A binder for this site on a DUF5648 domain-containing protein from Armillaria must cover aromatic and aliphatic side chains while satisfying the polar groups scattered among them. The binder here is a nanobody. None of its variants has been made or assayed; all structures and binding effects are computed.

Target: MNELANGHWQPEGTAGIVFDHAALSTVPLYAFNHTASASIPKDWYYTTSVSNKATWDKNKNYVDRGVYACMFSNAACGSLPFYTLWDLVHQVHLFTADESECKSVTSVNGGYIEMDIAGYILLLP

Starting nanobody: DVQLVESGGGLVQPGGSLRLSCAASGDTISDKIVGWYRQAPGKQRELVATIFDSGSTSYADSVKGRFTISRDNAKNTVYLQMNSLRPEDTAVYYCNAFYFEGNLPLGYYWGQGTLVTVSS

Numbering runs sequentially along each chain rather than by an antibody scheme. Each design is compared with the parent, the best sequence up to that point. Mutated residues are the nanobody's; their contact partners are the target's.

## Design 1

Serine goes in place of CDR2 Phe52, which rests on target Ile113, and asparagine in place of CDR3 Leu104, which lies against Trp56, Asn59 and Tyr62. The pair is predicted to weaken binding. Ser52 finds no lasting partner, and Asn104 hydrogen-bonds to Thr55 and Asn59 but leaves Tyr62. The polar gains probably cannot repay the lost nonpolar contact.

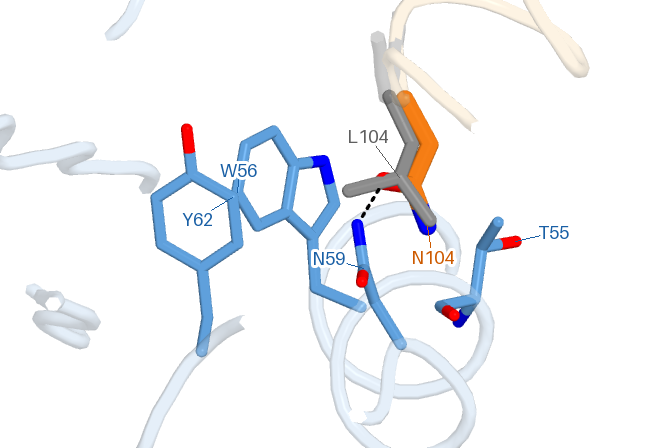
Asparagine (orange) in place of Leu104 (gray), with target Thr55, Trp56, Asn59 and Tyr62 (blue). Here and below, any dashes link polar atoms that lie close in one sampled model; the text counts only contacts that most of the models share.

## Design 2

The same contacts are at stake with tyrosine in place of Phe52 and aspartate in place of Leu104. This is predicted to weaken binding greatly. No reliable binding geometry emerges, so the cost of burying a carboxylate against target Trp56 is only a conjecture.

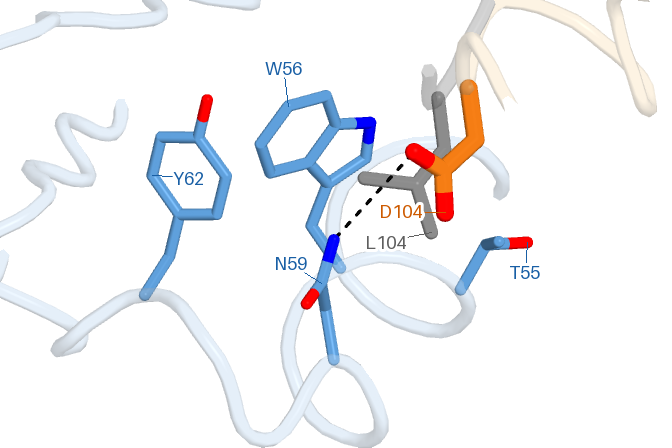
Aspartate in place of Leu104, with target Trp56, Asn59 and Tyr62.

## Design 3

CDR3 Asn103 hydrogen-bonds to target Tyr45, Trp56 and Asp116. Aspartate in place of Asn103 is predicted to strengthen binding, and becomes part of the parent. It keeps the Tyr45 bond, lies against Met115 and bonds to the Asp116 backbone, while its own backbone bonds to His93. These contacts apparently outweigh repulsion from the Asp116 carboxylate.

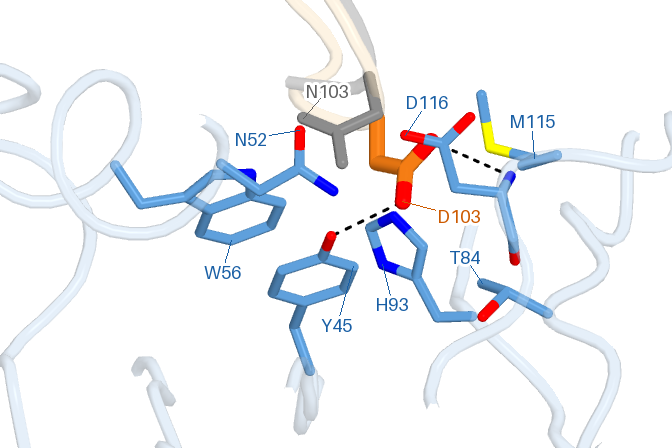
Aspartate in place of Asn103, with target Tyr45, His93, Met115 and Asp116.

## Design 4

Arginine is introduced in place of both CDR2 Ser58, which grazes target Gly110, and CDR3 Tyr108, which contacts Trp86 and Gln91. The combination is predicted to strengthen binding, and both mutations are kept. Arg58 lies along Val108 and bonds to the backbone of Thr106, Gly110 and Tyr112, plausibly because its long side chain brings several donors to their carbonyls. Arg108 bonds to Tyr62.

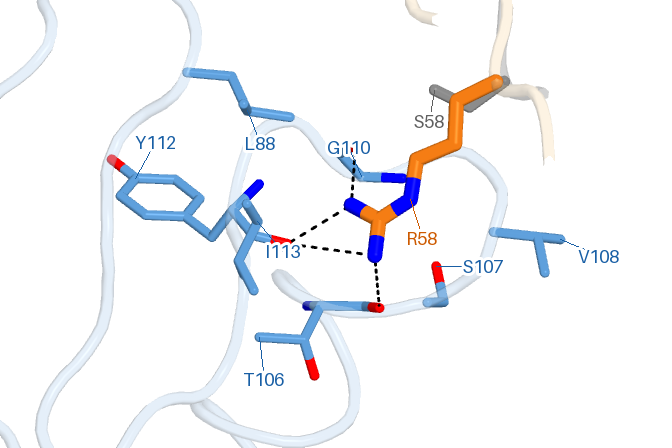
Arginine in place of Ser58, with target Thr106, Val108, Gly110 and Tyr112.

## Design 5

This design has serine in place of CDR3 Phe98, which sits on target Trp86 and Leu88, and threonine in place of Arg108, the partner of Tyr62. It is predicted to weaken binding. Ser98 merely brushes Gln91. Thr108 bonds to Gln91, but nanobody Tyr37 and Asn96 no longer do. Losing the aromatic ring is a likely cost.

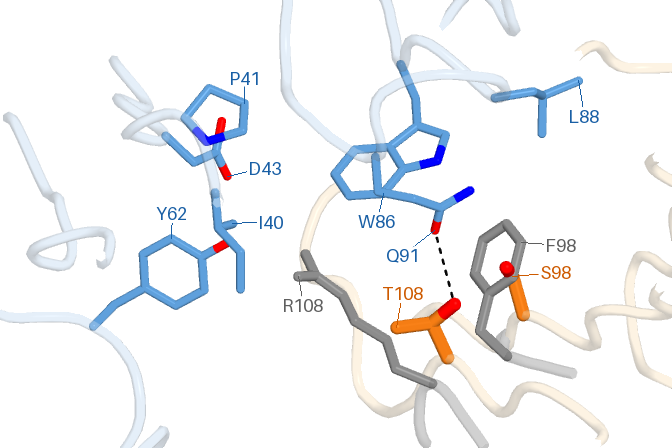
Serine in place of Phe98 and threonine in place of Arg108, with target Tyr62, Trp86, Leu88 and Gln91.

## Design 6

Tyrosine in place of Asp103, which bonds to target Tyr45 and Asp116, accompanies histidine in place of Leu104, beside Trp56, Asn59 and Tyr62. Together they are predicted to weaken binding. His104 keeps those neighbors and bonds to Asn59, whereas Tyr103 forfeits both side-chain hydrogen bonds. Either that loss or histidine's polarity could be responsible.

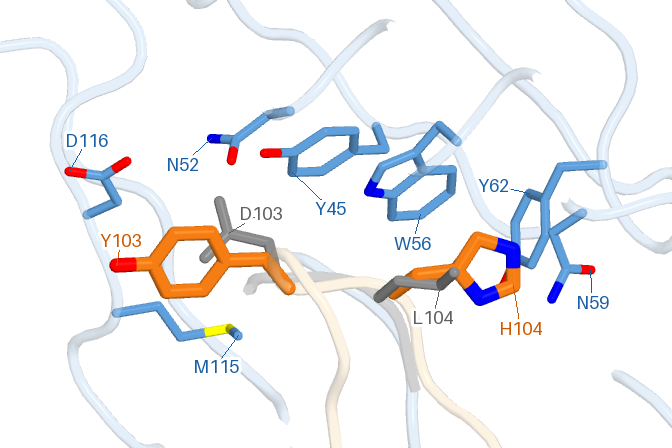
Tyrosine in place of Asp103 and histidine in place of Leu104, with target Tyr45, Trp56, Asn59 and Asp116.

## Design 7

Isoleucine in place of Leu104 alters the shape presented to target Trp56, Asn59 and Tyr62. This single mutation is predicted to weaken binding sharply. Ile104 touches Thr55 instead of Tyr62, and nanobody Asp103 loses its bond to the Asp116 backbone. Branching next to the main chain may displace the loop.

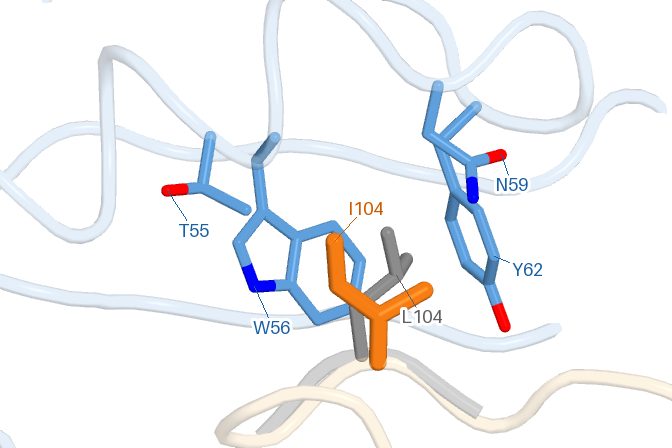
Isoleucine in place of Leu104, with target Thr55, Trp56, Asn59 and Tyr62.

## Design 8

Asparagine returns in place of Asp103, beside target Tyr45 and Asp116, with glutamine in place of Leu104, beside Trp56, Asn59 and Tyr62. The change is predicted to weaken binding. Asn103 bonds to Tyr45 and Asp116; Gln104 bonds to Thr55 and Asn59 but misses Tyr62. Undoing design 3 probably explains at least part of the decline.

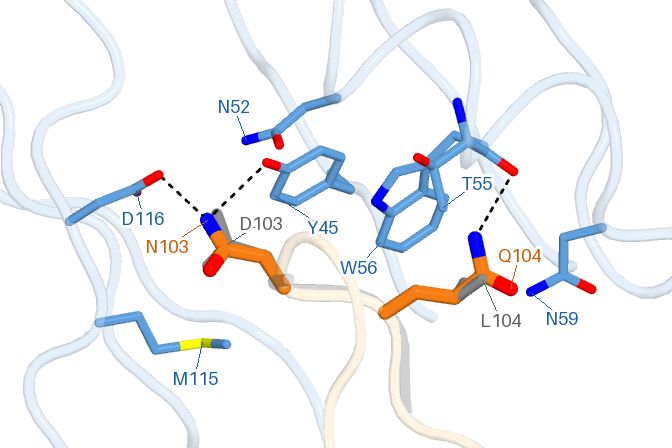
Asparagine in place of Asp103 and glutamine in place of Leu104, with target Tyr45, Thr55, Asn59 and Asp116.

## Design 9

Valine in place of Leu104 shortens the side chain facing target Trp56, Asn59 and Tyr62. It is predicted to weaken binding markedly. Like isoleucine, valine misses Tyr62 and loosens nanobody Asp103 from target Asp116, suggesting that β-branching fits poorly here.

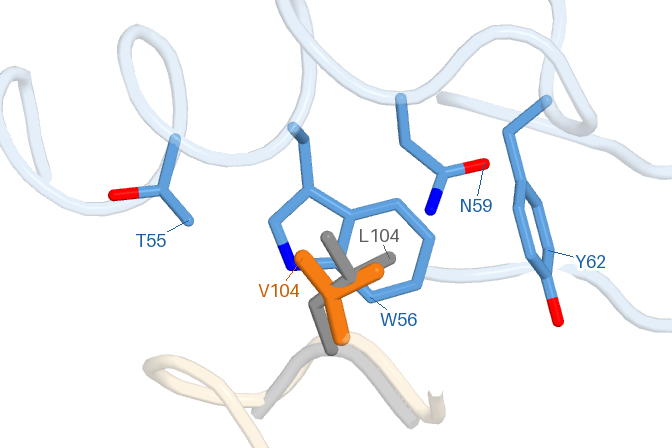
Valine in place of Leu104, with target Thr55, Trp56, Asn59 and Tyr62.

## Design 10

Alanine goes in place of CDR3 Pro105, which touches target Trp56, Trp86 and His93, and threonine in place of Arg108, bonded to Tyr62. Predicted binding is essentially unchanged, and the parent stays. Ala105 retains only Trp86, and Thr108 skims Gln91; a new bond from the nanobody's Gly102 backbone to Trp56 may compensate. Arg108 thus seems dispensable, implicating position 58 in design 4 and position 98 in design 5.

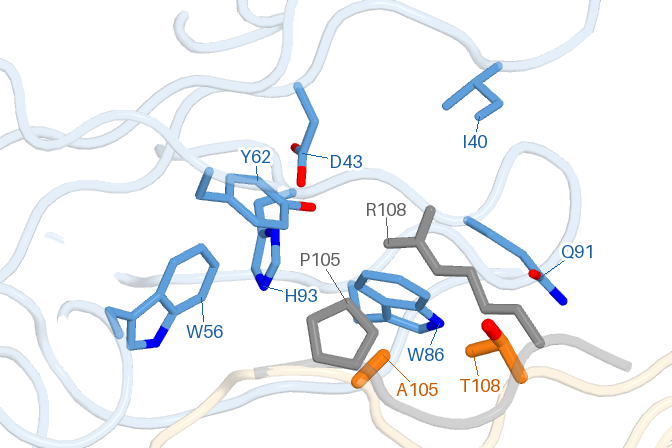
Alanine in place of Pro105 and threonine in place of Arg108, with target Trp56, Tyr62, Trp86 and His93.

## Design 11

Phenylalanine in place of CDR2 Tyr59 is paired with asparagine in place of CDR3 Gly102; the old residues only graze target Asn109 and Met115, respectively. The pair is predicted to strengthen binding and is carried forward. Phe59 stays peripheral, while Asn102 settles against Asn52, bonds to Thr55 and, through its backbone, to Trp56. Its amide likely suits this polar helix, although neither mutation is examined alone.

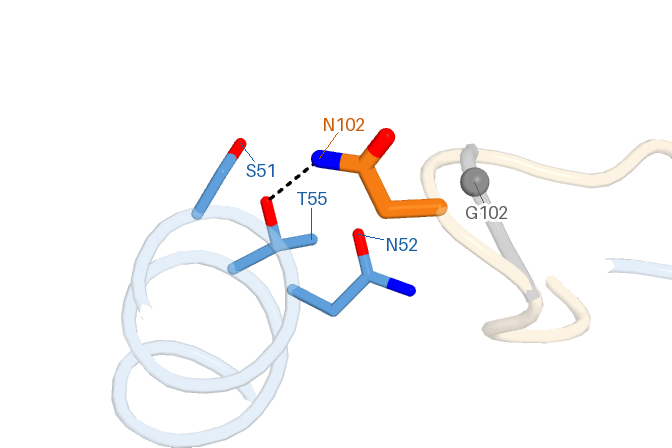
Asparagine in place of Gly102, with target Ser51, Asn52 and Thr55.

## Design 12

Leucine stands in place of Pro105, against target Trp56, Trp86 and His93, and histidine in place of Arg108, now bonded to Tyr62 and the Gln91 backbone. This is predicted to weaken binding. Leu105 keeps only Trp86; His108 bonds to Gln91 alone. Design 10 tolerates similar losses, so contacts do not fully explain the result.

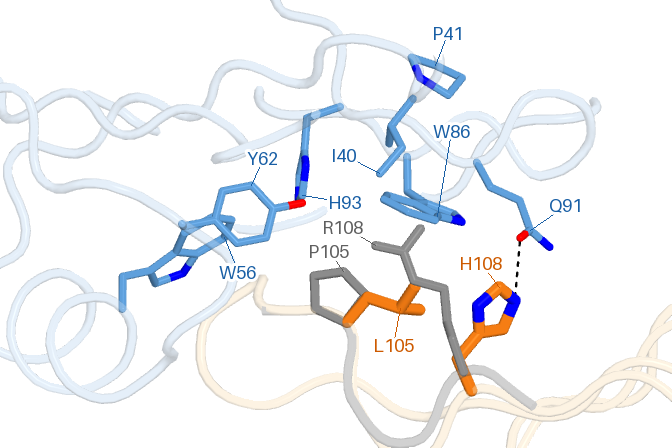
Leucine in place of Pro105 and histidine in place of Arg108, with target Trp56, Tyr62, Trp86 and Gln91.

## Design 13

Asparagine in place of Arg58, which bonds to the target backbone at Thr106, Gly110 and Tyr112, joins glycine in place of Asn102, which engages Asn52, Thr55 and Trp56. These mutations are predicted to weaken binding. The shorter Asn58 reaches only Asn109 and Gly110, and Gly102 abandons the helix; both losses may contribute.

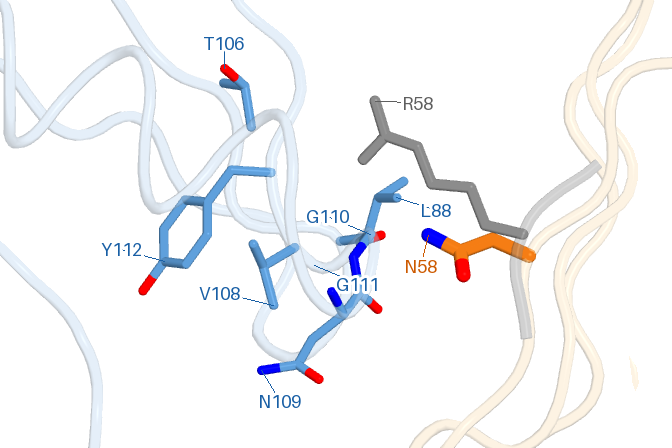
Asparagine in place of Arg58, with target Thr106, Asn109, Gly110 and Tyr112.

## Design 14

Glycine in place of Asn102 and alanine in place of Leu104 trim residues that together cover target Asn52, Thr55, Trp56, Asn59 and Tyr62. The trimming is predicted to weaken binding. Gly102 just brushes Met115 and Ala104 touches only Trp56, presumably leaving the helix poorly covered.

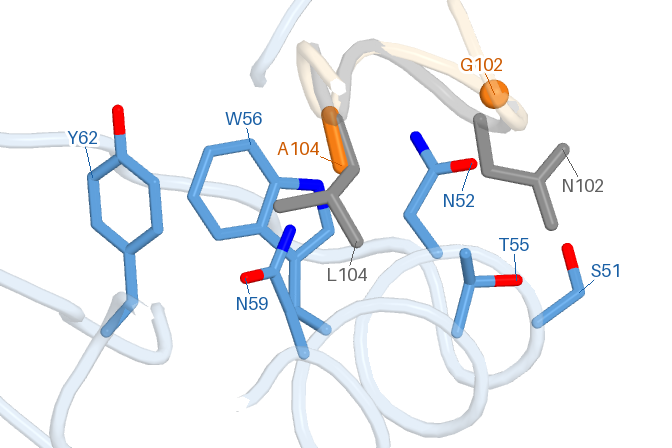
Glycine in place of Asn102 and alanine in place of Leu104, with target Asn52, Thr55, Trp56 and Tyr62.

## Design 15

Threonine goes in place of Phe52, on target Ile113, and glutamine in place of Arg58, bonded to the backbone of Thr106, Gly110 and Tyr112. The result is predicted to weaken binding. Thr52 holds no persistent contact and Gln58 loses arginine's hydrogen bonds, probably loosening CDR2.

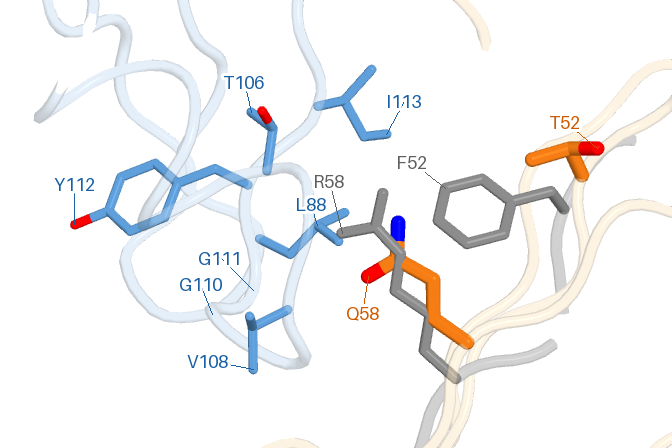
Threonine in place of Phe52 and glutamine in place of Arg58, with target Thr106, Gly110, Tyr112 and Ile113.

## Overall design and site preferences

Design 11 is the best overall, carrying Arg58, Phe59, Asn102, Asp103 and Arg108. It is predicted to strengthen binding greatly relative to the start, with a confidently modelled interface.

Final nanobody: DVQLVESGGGLVQPGGSLRLSCAASGDTISDKIVGWYRQAPGKQRELVATIFDSGSTRFADSVKGRFTISRDNAKNTVYLQMNSLRPEDTAVYYCNAFYFENDLPLGRYWGQGTLVTVSS

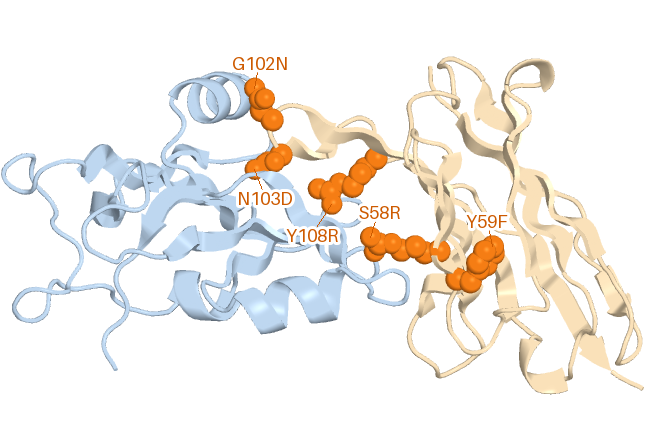
The final complex, with the target pale blue, the nanobody pale orange and side chains differing from the start as orange spheres.

The predictions favor leucine at nanobody position 104, against target Trp56 and Tyr62, and aspartate at 103, bonding to Tyr45 and the Asp116 backbone. Paired mutations also support asparagine at 102 for Thr55, arginine at 58 for the backbone around Gly110, and phenylalanine at 52 and 98 for Ile113 and Trp86. Positions 105 and 108 tolerate alanine with threonine, but not leucine with histidine. The predictions argue against β-branched residues at 104, shorter side chains at 58, and trading nonpolar packing for small polar groups.